The starting design is a 92-residue helical minibinder that lies across a MarR family transcriptional regulator from Bacillaceae.

Target sequence: MNTEEYKKIYLESLHALENIASYLQPKLPILSELQLTARQESIMIIFIRQEGMSLKDMAQRLGISKSAVTQSVNKLENEGLLIRSINEQNRREVTMSLGKTGRQLKKEFETFEASIIEDYITQLHLDDLKQVLETFRKFERIIKEGEQSTGQ

Starting binder sequence: SEEDYLDSIEDEGLSIEEFKILLASKVIDFIFVSGYLSQVEAKIEAAGGGDDSEEGRRLRRLARRLRRERRFYRRAIAILIRELNAKKAEEQ

Binder helix 1, the following loop and the start of helix 2 cover target residues 35 to 46 and reach target L62 and I64. Farther along, helix 2 rests on target residues 21 to 28. All structures and outcomes here are computed predictions, with no experimental check. Each mutant is built from and compared with the reference, the best design so far, and all substitutions are in the binder.

The first mutant combines K26Y, Y36F and N85A. In the reference, K26 forms a salt bridge with target E41, Y36 packs against target S22, Q25 and P26, and N85 makes no lasting contact. The mutant is expected to be a much weaker binder. It has no reliable pose, but tyrosine cannot form a salt bridge, which may contribute.

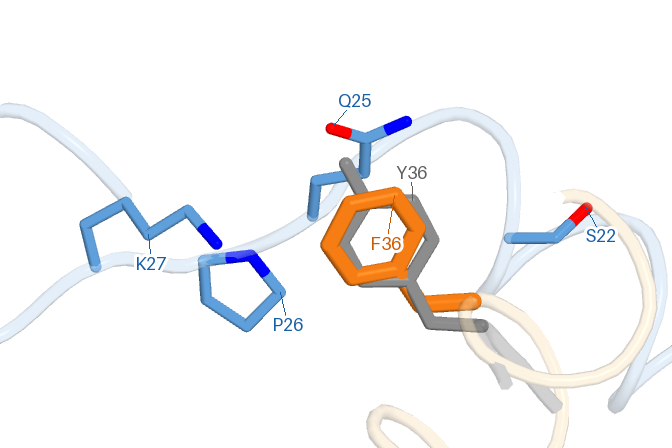
Y36F beside target S22, Q25, P26 and K27, with the old side chain gray, the new one orange and target residues blue. Throughout, dashed lines are the polar contacts of just the one model drawn; the text goes by what most predictions agree on, which may be fewer bonds.

L14W, L22F and V33S replace a leucine lying against target R39, another against target A38, E41 and S42, and a valine that grazes target Q25. Computed binding goes down sharply. The model cannot place this mutant with confidence; the aromatic rings may be too bulky for the leucine sites.

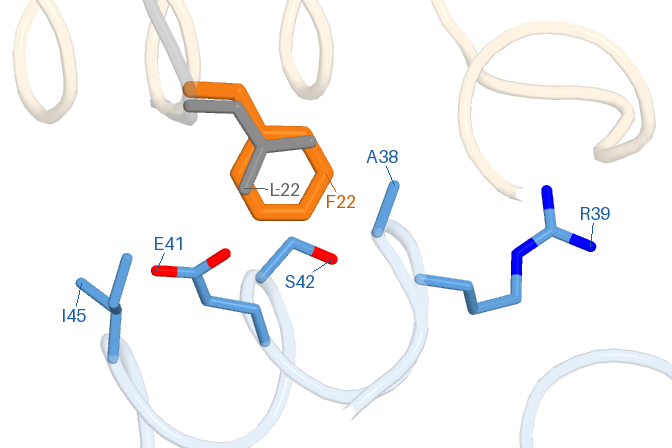
L22F, overlaid on the reference pose, with target A38, R39, E41, S42 and I45.

E12L and F32V alter both ends of the interface. E12 hydrogen-bonds to target T37 and the backbone of target A38 and R39, while F32 covers target A21, L24, Q25 and L28. The pair is predicted to impair binding severely. No dependable pose emerges, plausibly because leucine's side chain cannot accept hydrogen bonds and valine offers less packing surface.

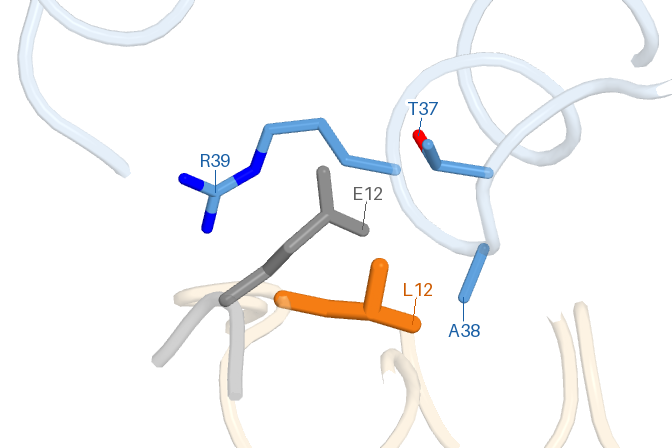
E12L, overlaid on the reference pose, with target T37, A38 and R39.

I31F, G35A and Q39R run along one face of helix 2. I31 only brushes target A21, G35 sits loosely near target E18 and S22, and Q39 hydrogen-bonds to target S22 while packing against it and target Y23. This mutant comes out ahead in the prediction and becomes the reference. F31 now packs against target L17, E18 and A21, and A35 against target E18, A21 and S22. Binder R39 keeps the old packing but hydrogen-bonds to target Y23. Fuller packing, and alanine's preference for helices, probably outweigh the contacts lost with target L28 and P26, though no single substitution can be credited.

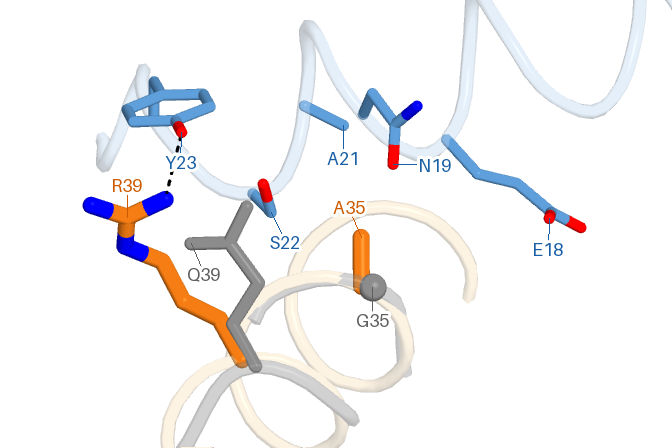
Q39R and G35A with target E18, N19, A21, S22 and Y23.

The next mutant carries I9Y, E12A and F32N. I9 lightly touches target A38, E12 bonds to target residues 37 to 39, and F32 now rests on target A21, L24 and P26. The modelled interface deteriorates markedly. Y9 packs against target A38, but A12 merely grazes target R39 and N32 retains only target P26. Losing both the glutamate's hydrogen bonds and the ring's nonpolar packing is the likely cost.

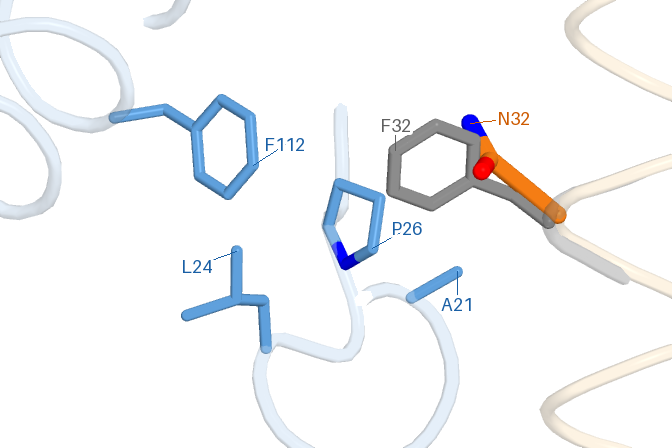
F32N with target A21, L24, P26 and F112.

E12I and A35F replace the same glutamate and the alanine facing target E18, A21 and S22. The prediction puts this mutant far behind. I12 packs against target R39 without any hydrogen bonds. F35 reaches the same residues as alanine, while binder F31 loses target A21, suggesting that the larger side chain crowds its neighbour.

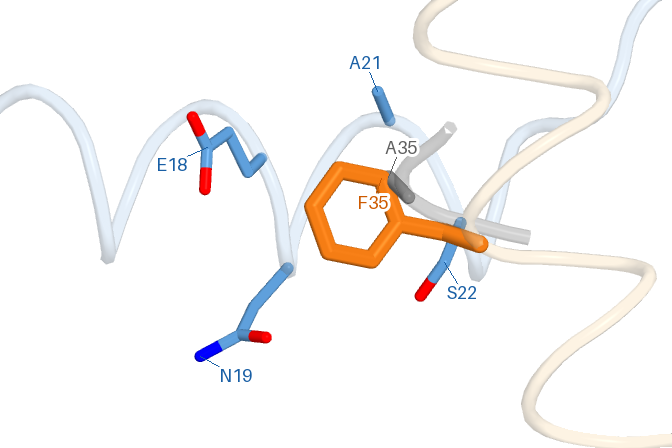
A35F with target E18, N19, A21 and S22.

S8H, I9M and E18Y are tested together. S8 touches target T37 and hydrogen-bonds to the backbone of target A38, which I9 grazes. Binder E18 forms a salt bridge with target R39, hydrogen-bonds to target S42 and packs against target L62 and I64. Computed binding falls steeply. The pose is uncertain, but a bulky, neutral tyrosine seems a poor replacement for the charged glutamate.

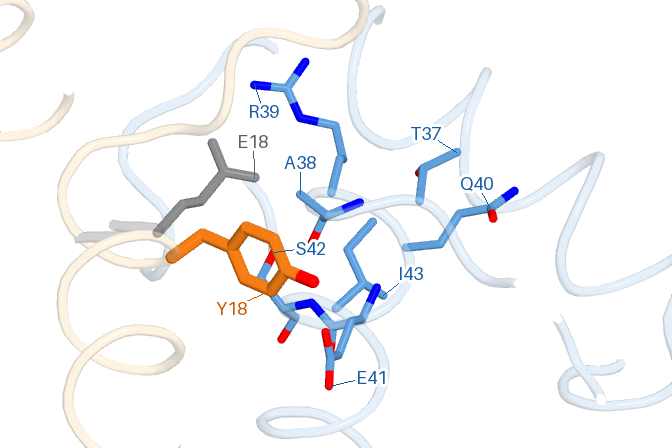
E18Y, overlaid on the reference pose, with target residues T37 to I43.

E18Y is then paired with Y36D, removing the glutamate that faces target R39 and the tyrosine that rests on target Q25. A far weaker binder is expected. Again no pose is convincing. The repeat points toward E18Y, although aspartate also sacrifices a packing ring.

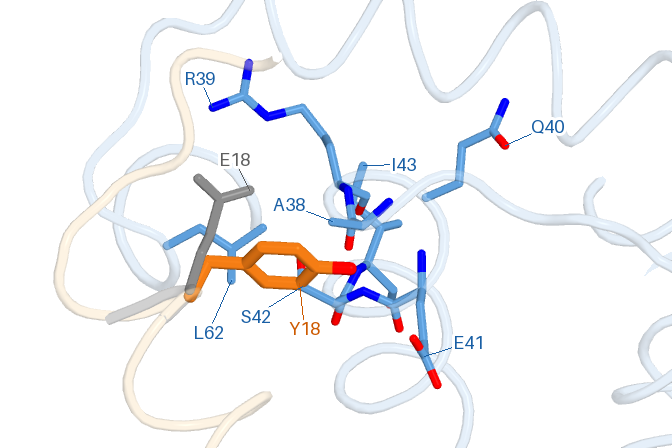
E18Y, overlaid on the reference pose, with target residues A38 to I43 and L62.

V27S and D29Q change helix 2 residues that have no persistent target contact. Together they are predicted to improve binding, and the mutant becomes the reference. S27 stays clear of the target and Q29 just reaches target E41, which explains little. Removing a negative charge near that glutamate may relieve repulsion, but the substitutions are not tested separately.

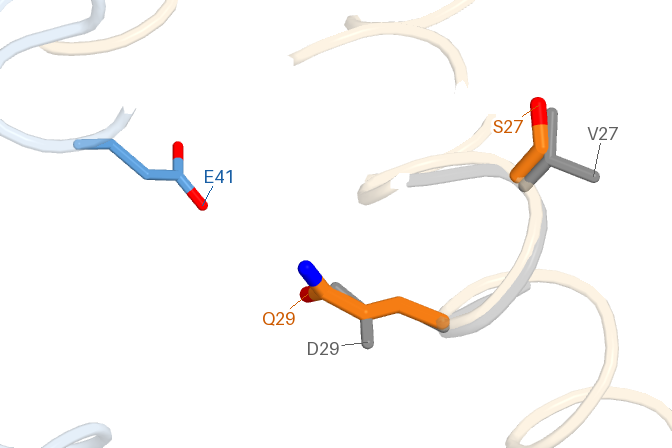
D29Q and V27S with target E41.

S25A and F30L replace a serine that skims target E41 and I45 and a phenylalanine with no regular target contact. Computed binding is essentially unchanged, so the reference stays. A25 still skims target I45 and L30 remains off the interface, suggesting that neither site contributes much.

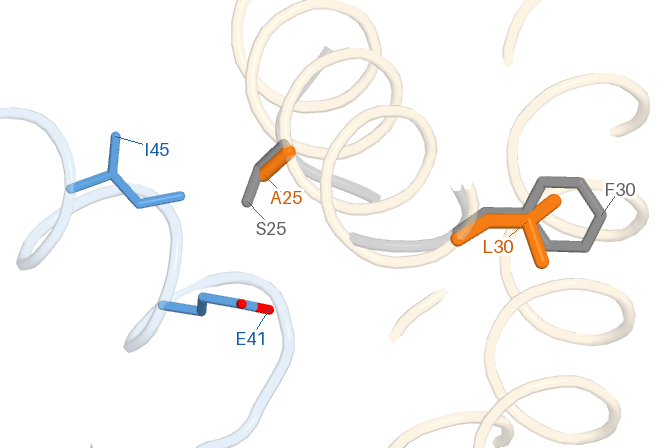
S25A and F30L with target E41 and I45.

Another mutant combines Y5R, A35I and R39S. Y5 packs against target T37, A38 and E41 and hydrogen-bonds to the last. A35 faces target E18, A21 and S22, and binder R39 engages target S22 and Y23. The modelled interface deteriorates greatly. R5 turns to target S32 and Q35, I35 shifts toward target L17, and S39 touches only target E18. Binder positions 5 and 39 thus abandon their partners, and the branched isoleucine may fit poorly where alanine sat.

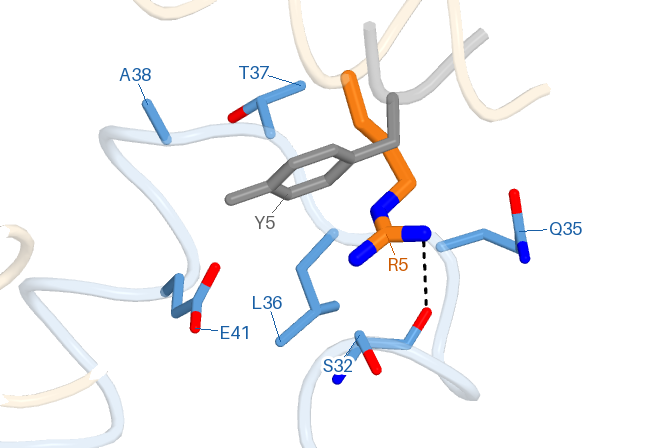
Y5R with target S32, Q35, L36, T37, A38 and E41.

E3Q, S25A and E83A remove two glutamates that make no steady target contact, along with the serine near target E41 and I45. The prediction comes out about level, and the reference is kept. Q3 and A83 stay off the target and A25 again grazes target I45, so the serine hydroxyl appears dispensable.

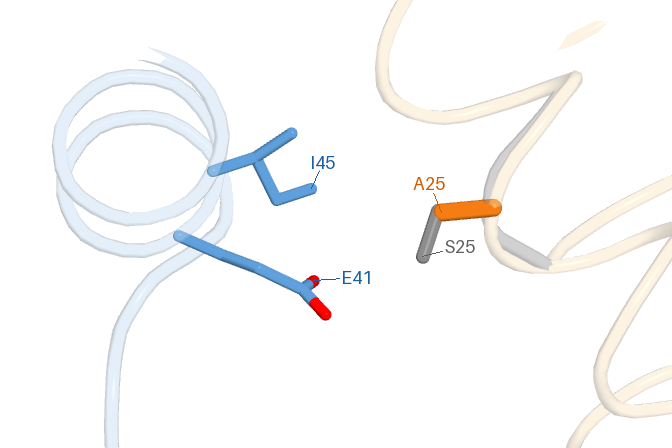
S25A with target E41 and I45.

A24K in helix 2 and R65K in helix 3 alter residues that do not consistently touch the target. Predicted binding holds about steady, and neither is carried forward. The lysines make no lasting contact either, which probably accounts for the indifference.

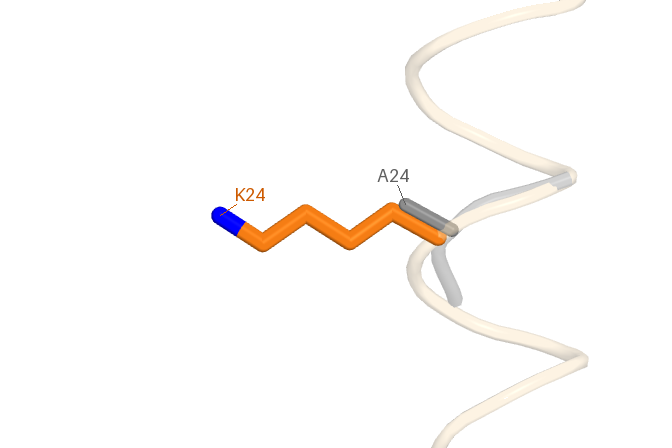
A24K, with no target residue close enough to be drawn.

Y5F, E17P and I21V change the tyrosine bonded to target E41, a glutamate resting on target L62 and an isoleucine against target I45 and I46. This mutant is expected to be a weaker binder. F5 keeps its packing but lacks the hydrogen bond, P17 still meets target L62, and V21 trades target I46 for S42. Binder E18 also loses its bond to target S42. The preserved packing may explain why the decline is not larger.

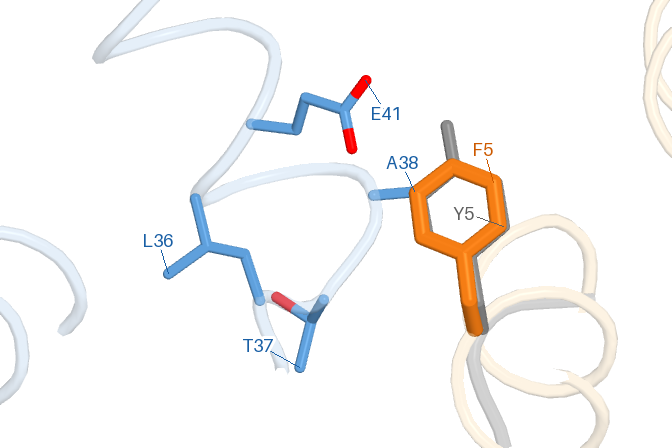
Y5F with target L36, T37, A38 and E41.

S1H, L22Y and Y36H follow. The S1 backbone hydrogen-bonds to target Q35, L22 sits against target A38, E41 and S42, and Y36 rests on target Q25. The combination is predicted to impair binding heavily. H1 and H36 hydrogen-bond to target Q35 and Q25, respectively, but Y22 exchanges target E41 for R39. Binder Y5 loses its bond to target E41, E12 its bond to target A38, and E17 its contact with target L62, as though the larger ring displaces the surrounding interface.

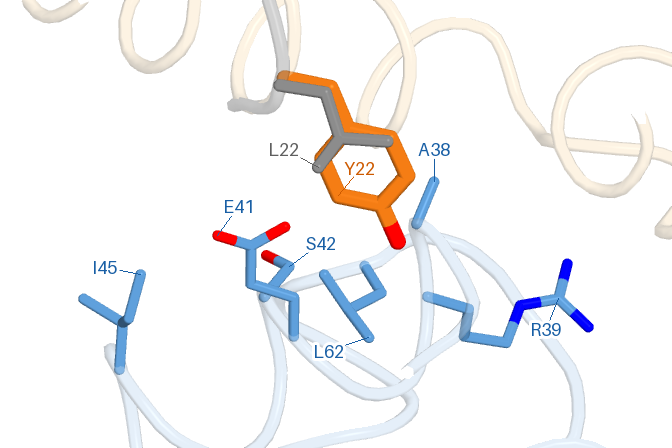
L22Y with target A38, R39, E41, S42, I45 and L62.

I9F and L22S enlarge the residue that grazes target A38 and shrink the leucine against target A38, E41 and S42. Computed binding drops substantially. F9 packs against target A38, but binder S22 hardly reaches target A38 and S42. Binder E12 loses its bond to target A38, and binder E18 its bond to target S42. Serine probably underfills a site that aromatic rings overfill, although F9 may also interfere.

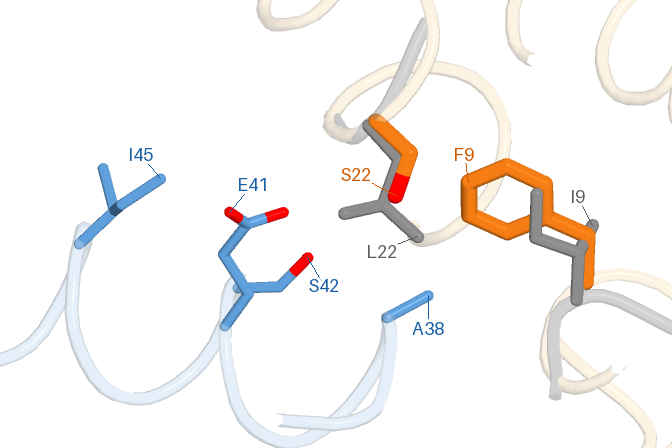
L22S and I9F with target A38, E41, S42 and I45.

The best design overall carries I31F, G35A and Q39R together with V27S and D29Q. It has a confidently modelled interface and is expected to be a much stronger binder than the starting design.

Final binder sequence: SEEDYLDSIEDEGLSIEEFKILLASKSIQFFFVSAYLSRVEAKIEAAGGGDDSEEGRRLRRLARRLRRERRFYRRAIAILIRELNAKKAEEQ

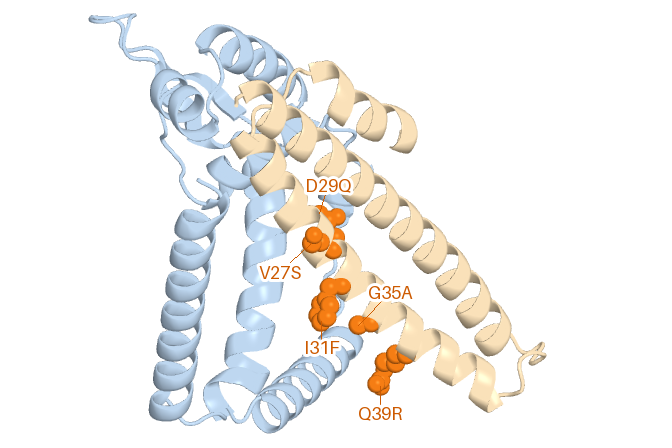
The whole final complex, with the target pale blue, the binder pale orange and side chains that differ from the start as orange spheres.

The predictions favor a binder that holds two patches, although most evidence comes from combined substitutions. Around target residues 37 to 46, they favor binder E12 accepting backbone hydrogen bonds, E18 pairing with target R39, and Y5 and K26 engaging target E41. Medium-sized aliphatic side chains, binder I21 and L22, supply the packing, and a neutral residue appears preferable to aspartate at binder position 29.

Along target residues 17 to 25, the predictions favor aromatic rings at binder positions 31, 32 and 36, a compact alanine at 35, and an arginine at 39 that reaches target Y23. They argue against removing the glutamates at binder positions 12 and 18, putting aromatic or very small side chains at 22, shrinking 32, or adding bulk at 35.